The target is a sigma-70 family RNA polymerase sigma factor from Streptomyces.

Target sequence: MNNDTFGQGADVFEPDPERPLLDERFDAFLRKHKDDFYRTAVARLVDPYDADEALSDACLVMYQRWEKIQAHPKPVVLARYILKCKIQDFHRARARRAGREEVFAHPPEIHYLQEMGEQDLLSRALEALREISPQQADCWEMYKVLGKEYSEIAEELDITIGAAKTAASRGQAKLRMLLTLESETKDS

Starting minibinder: MSKFKIKKVEILPKKDYVIARLHFYRSKTGRPIYMKAKFPRSKAKELLKYFKKFALKLLEKLFE

Every structure and every effect on binding described here comes from computation, not experiment.

The first step changes the binder's methionine 35 to phenylalanine, lysine 36 to phenylalanine and lysine 38 to aspartate. Compared with the starting design, our first parent, this produces much looser predicted binding. These third-strand residues originally pack against target Leu60 and form salt bridges to target Glu152 and Glu149, respectively. The variant has no reliable pose, so the loss cannot be traced to any one contact.

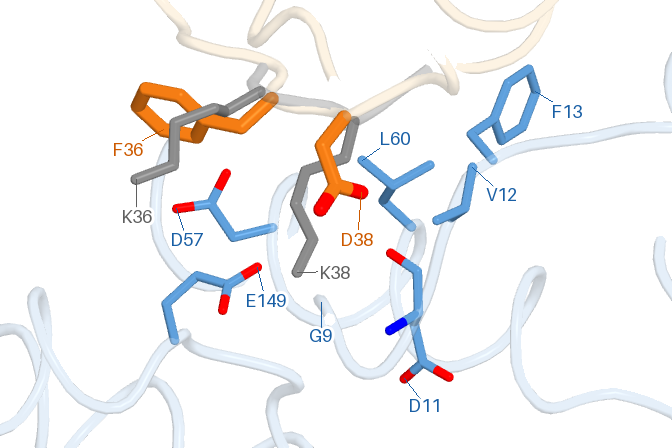
Lysine 38 to aspartate and lysine 36 to phenylalanine on the parent's pose, with old side chains gray, new ones orange, and target residues including Phe13 and Glu149 blue. The close-ups each come from a single predicted structure, whose polar contacts are dashed; some don't hold up in repeat predictions, and the text doesn't count them.

Next come tyrosine 34 to asparagine, lysine 36 to methionine and phenylalanine 63 to tryptophan. In the model, this looks like a far worse binder than the parent. The original side chains meet target Glu53, Glu152, and Asp52 and Leu55, respectively, but their replacements cannot be placed with confidence.

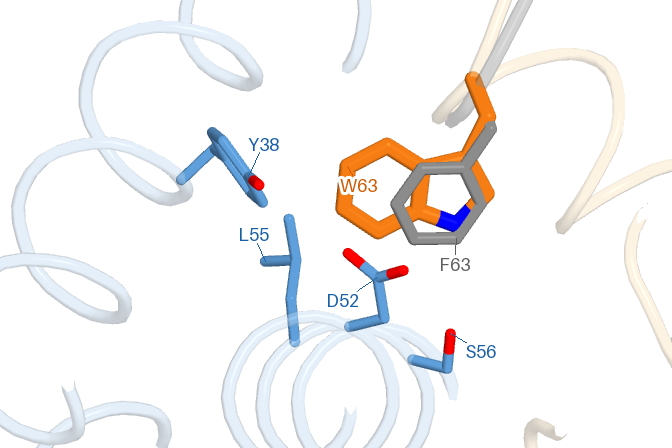
Phenylalanine 63 to tryptophan, beside target Tyr38, Asp52 and Leu55.

Following lysine 38 to glutamate alone, predicted affinity decreases. The parent's lysine pairs its backbone with target Phe13 and its charge with target Glu149. No dependable pose emerges, but repulsion between the glutamates is a plausible cause.

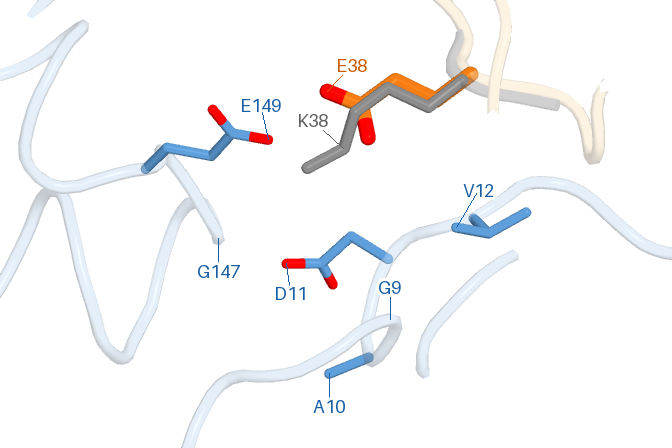
Lysine 38 to glutamate, near target Asp11, Val12 and Glu149.

In silico, changing aspartate 16 to asparagine, leucine 47 to tyrosine and leucine 58 to glutamate should lower affinity sharply. Binder Asp16 sits in a loop with no lasting target contact, while the helix leucines rest on target Pro15 and Cys59. A charge at a hydrophobic contact may be costly, though the pose is uncertain and no substitution is isolated.

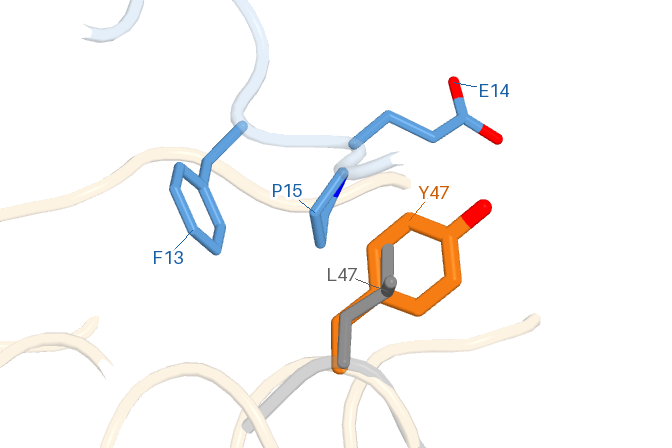
Leucine 47 to tyrosine on the parent's pose, with target Phe13, Glu14 and Pro15.

Combining lysine 38 to tyrosine, tyrosine 50 to valine and phenylalanine 63 to valine produces much looser computed binding. Binder Tyr50 normally covers target Phe13, Pro15 and Leu21. Shrinking both helix aromatics while giving up the salt bridge to target Glu149 may remove too much, but there is no trustworthy complex to check.

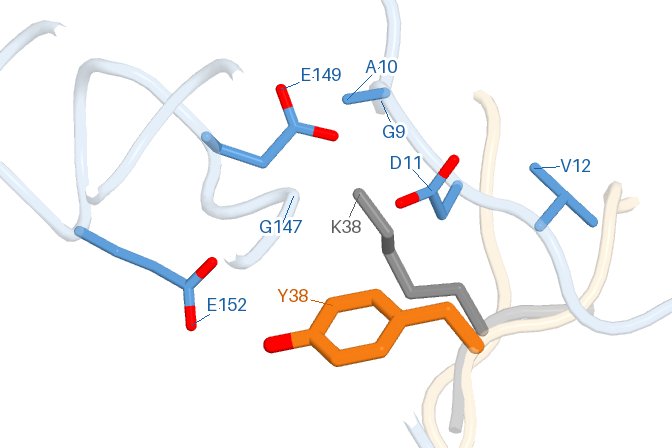
Lysine 38 to tyrosine on the parent's pose, near target Val12, Glu149 and Glu152.

The variant with isoleucine 11 to glutamate, lysine 61 to arginine and glutamate 64 to leucine is predicted to be a better binder than the parent. On the helix, Arg61 keeps the salt bridge to target Asp27 and also reaches target Leu22, though it stays near the like charge of target Arg31. Binder Leu64 gives up a salt bridge to target Lys34, and position 11, on the first strand, has no steady contact before or after. Arginine's longer reach may help, but the credit cannot be divided. All three substitutions carry forward in the new parent.

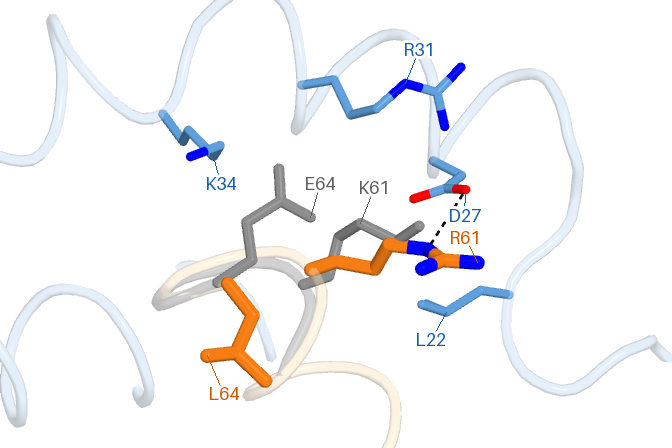
Lysine 61 to arginine and glutamate 64 to leucine, with target Leu22, Asp27, Arg31 and Lys34.

After changing the binder's arginine 31 to leucine, modelled affinity falls. This loop position still leans on target Tyr49 but loses its salt bridges to target Asp47 and Asp50. Packing alone seems a poor replacement for positive charge at this acidic patch.

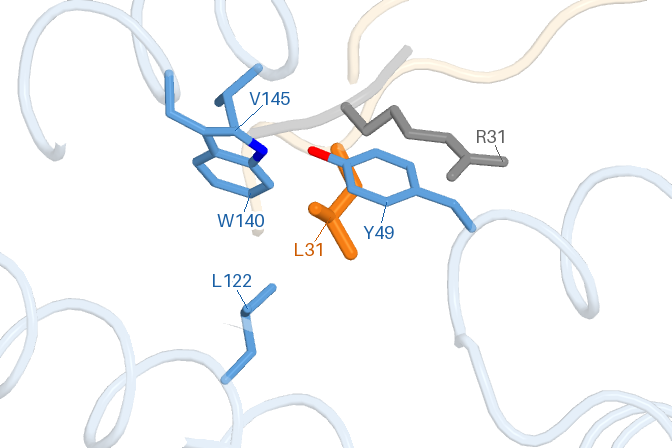
Arginine 31 to leucine, with the parent laid onto the variant's pose, near target Tyr49, Leu122 and Trp140.

By calculation, phenylalanine 63 to lysine should lower affinity. The ring at the helix's end lies against target Asp52 and Leu55, whereas the lysine only grazes target Lys34. Binder Leu64 picks up packing on target Tyr38 and Asp52, apparently too little to compensate.

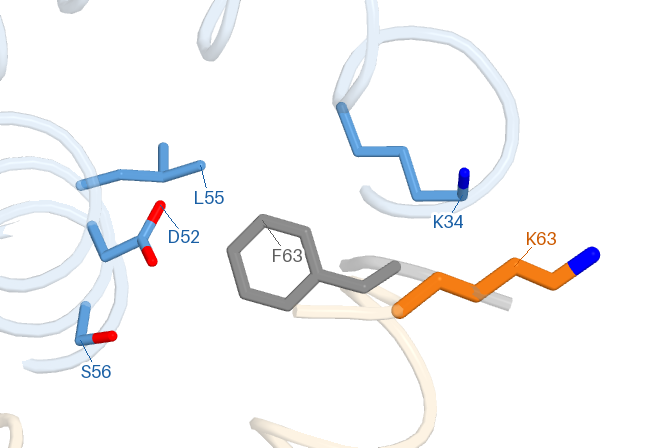
Phenylalanine 63 to lysine, among target Lys34, Asp52 and Leu55.

Changing phenylalanine 39 to arginine produces far looser predicted binding than the parent's. This third-strand ring packs against target Phe13. The arginine variant finds no convincing pose, perhaps because a charged group fits badly where aromatic rings gather.

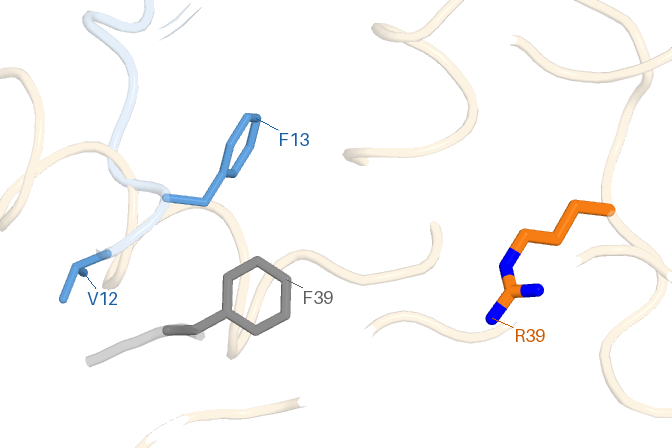
Phenylalanine 39 to arginine on the parent's pose, beside target Val12 and Phe13.

The tyrosine 34 to threonine variant looks, in the model, like a better binder. Tyrosine packs against target Glu53, while threonine only brushes target Glu53 and Asp57. Elsewhere, binder Tyr17 gains a hydrogen bond and packing with target Glu149, and binder Lys36 regains its starting salt bridge to target Glu152, although binder Lys38 leaves target Val12. A smaller residue well suited to strands may let the sheet settle more favorably. This becomes the parent.

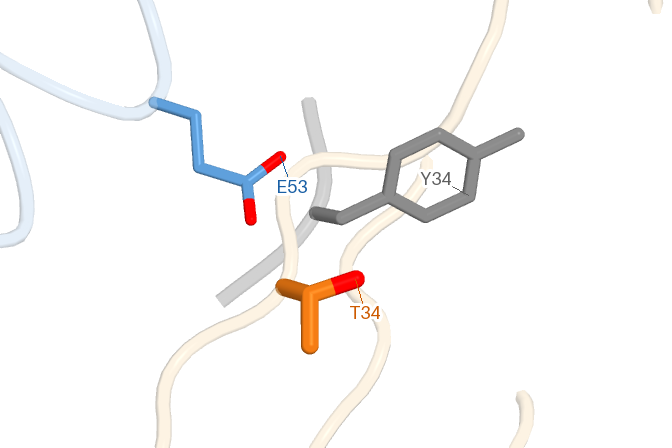
Tyrosine 34 to threonine, next to target Glu53.

With lysine 36 to glutamine, tyrosine 50 to aspartate and lysine 53 to glutamate, expected affinity decreases. Gln36 trades the salt bridge to target Glu152 for hydrogen bonds to the backbone of target Gly7 and Gln8. Both helix positions still touch target Leu21, but Asp50 loses target Phe13, Pro15 and Pro17. Making the binder more negative probably suits this acidic target poorly.

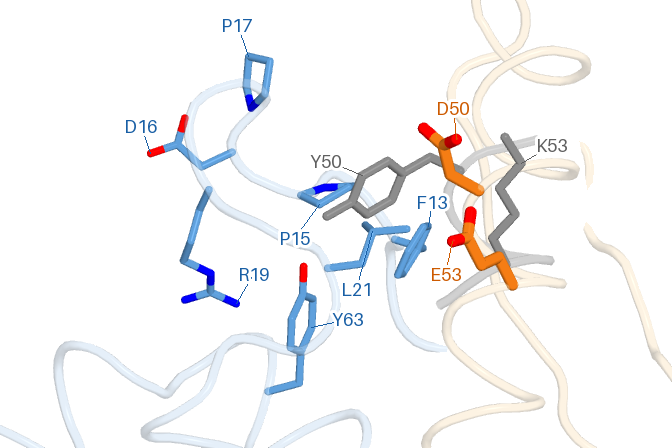
Tyrosine 50 to aspartate and lysine 53 to glutamate, with target Phe13, Pro15, Pro17 and Leu21.

In silico, tyrosine 17 to arginine, isoleucine 33 to proline and lysine 53 to phenylalanine should together greatly lower affinity. The parent's residues contact target Glu149, Asp52 and Leu21, respectively. Proline could distort the third strand, but without a credible pose that remains a guess.

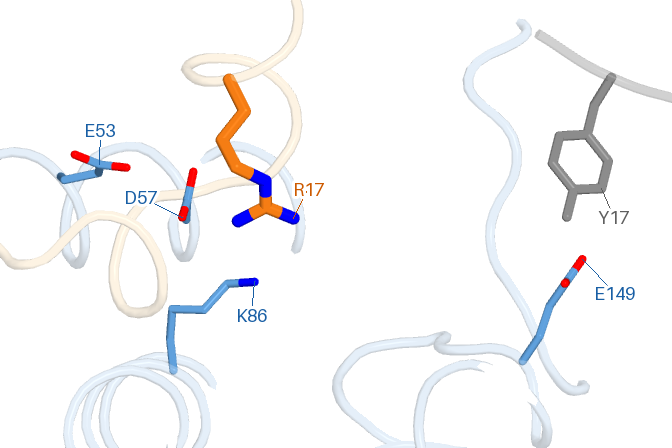
Tyrosine 17 to arginine on the parent's pose, near target Glu53, Asp57 and Glu149.

On its own, lysine 36 to glutamine produces looser modelled binding. The salt bridge to target Glu152 gives way to glancing contact with that residue and target Leu60. Because this step isolates the substitution, it suggests that the positive charge here is useful.

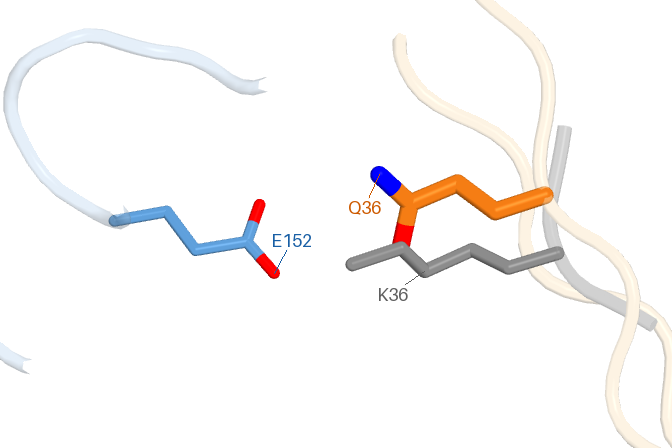
Lysine 36 to glutamine, beside target Glu152.

The variant with threonine 34 to serine, leucine 47 to aspartate and tyrosine 50 to alanine is predicted to bind about as well as the parent. Ser34 hydrogen-bonds to target Glu53, Asp47 shifts from target Glu14 to Pro15, and Ala50 keeps only target Pro15 from the tyrosine's broad footprint. Binder Tyr17 loses target Glu149, but new packing of binder Glu10, Leu12 and Ile19 on target Phe6 may offset the losses. The parent stays.

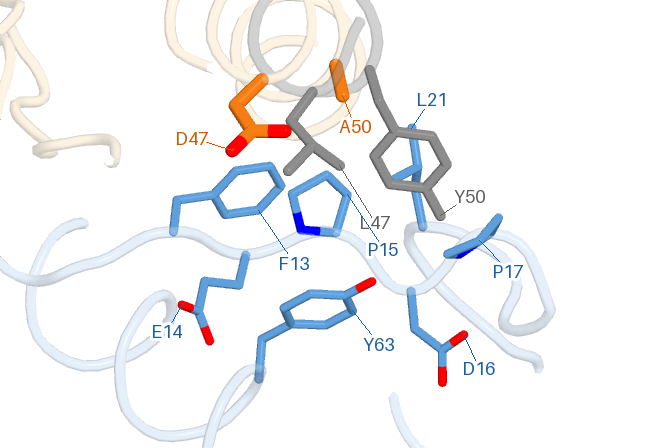
Tyrosine 50 to alanine and leucine 47 to aspartate, with target Phe13, Glu14, Pro15 and Leu21.

Following phenylalanine 51 to tyrosine, phenylalanine 54 to tryptophan and arginine 61 to tyrosine, computed affinity drops steeply. Helix positions 51 and 54 keep their partners, including target Phe13 and Leu60. Tyr61 loses the salt bridge to target Asp27, and binder Met35, Lys57 and Leu62 slip off target Leu60, Leu22 and Leu30, respectively. Lost charge pairing, crowding by larger rings, or both could be responsible.

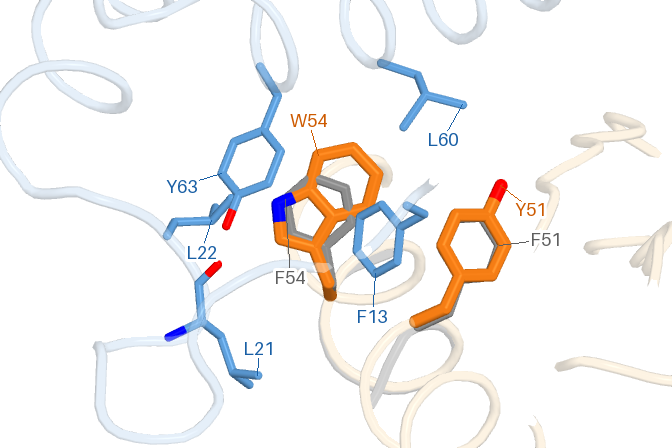
Phenylalanine 54 to tryptophan and phenylalanine 51 to tyrosine, against target Phe13, Leu21, Leu22, Leu60 and Tyr63.

By calculation, lysine 38 to phenylalanine, phenylalanine 39 to leucine and leucine 47 to methionine should lower affinity. Backbone pairing with target Phe13 survives, as does packing on target Phe13 and Glu14. Target Glu149, however, loses both its salt bridge to binder position 38 and its hydrogen bond to binder Tyr17, which may explain the decline.

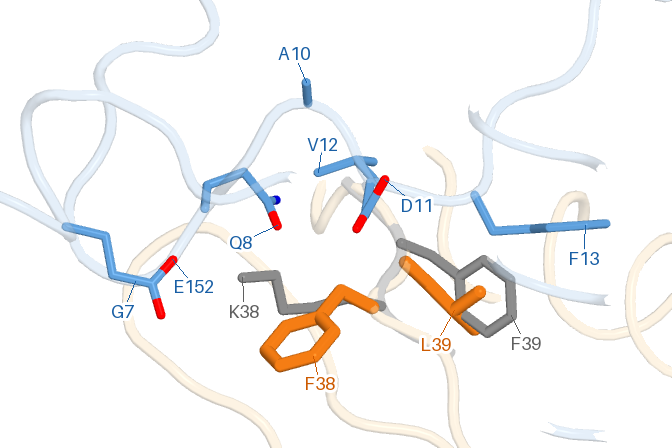
Lysine 38 to phenylalanine and phenylalanine 39 to leucine, near target Asp11, Val12 and Phe13.

The best design carries isoleucine 11 to glutamate, tyrosine 34 to threonine, lysine 61 to arginine and glutamate 64 to leucine, and is predicted to bind far better than the start.

Final sequence: MSKFKIKKVEELPKKDYVIARLHFYRSKTGRPITMKAKFPRSKAKELLKYFKKFALKLLERLFL

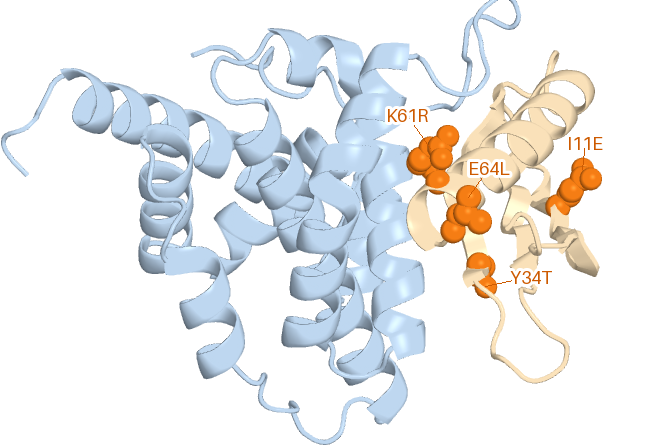
The final complex, with the target pale blue, the binder pale orange and side chains that differ from the start as orange spheres.

Against this target, the predictions favor a hydrophobic center bordered by positive charges. Binder Phe39, Phe51 and Phe54 gather around target Phe13, whose backbone pairs with the third strand. Along the helix, binder Leu58 and Leu62 cover target Cys59, and Phe63 rests on target Leu55. Around the edge, binder Arg31, Lys36 and Lys38 meet target carboxylates, and replacing any of them alone weakens predicted binding.

The predictions also prefer threonine to tyrosine at binder position 34. Arginine at 61, facing target Asp27, looks suitable, though it is only tested alongside other substitutions. Binder Tyr50 packs broadly but appears replaceable when other contacts arise. The models argue against neutralizing or reversing the charges facing the target's acidic patches, putting charged side chains in place of binder Phe39 or Phe63 and, more tentatively, enlarging the central aromatic rings.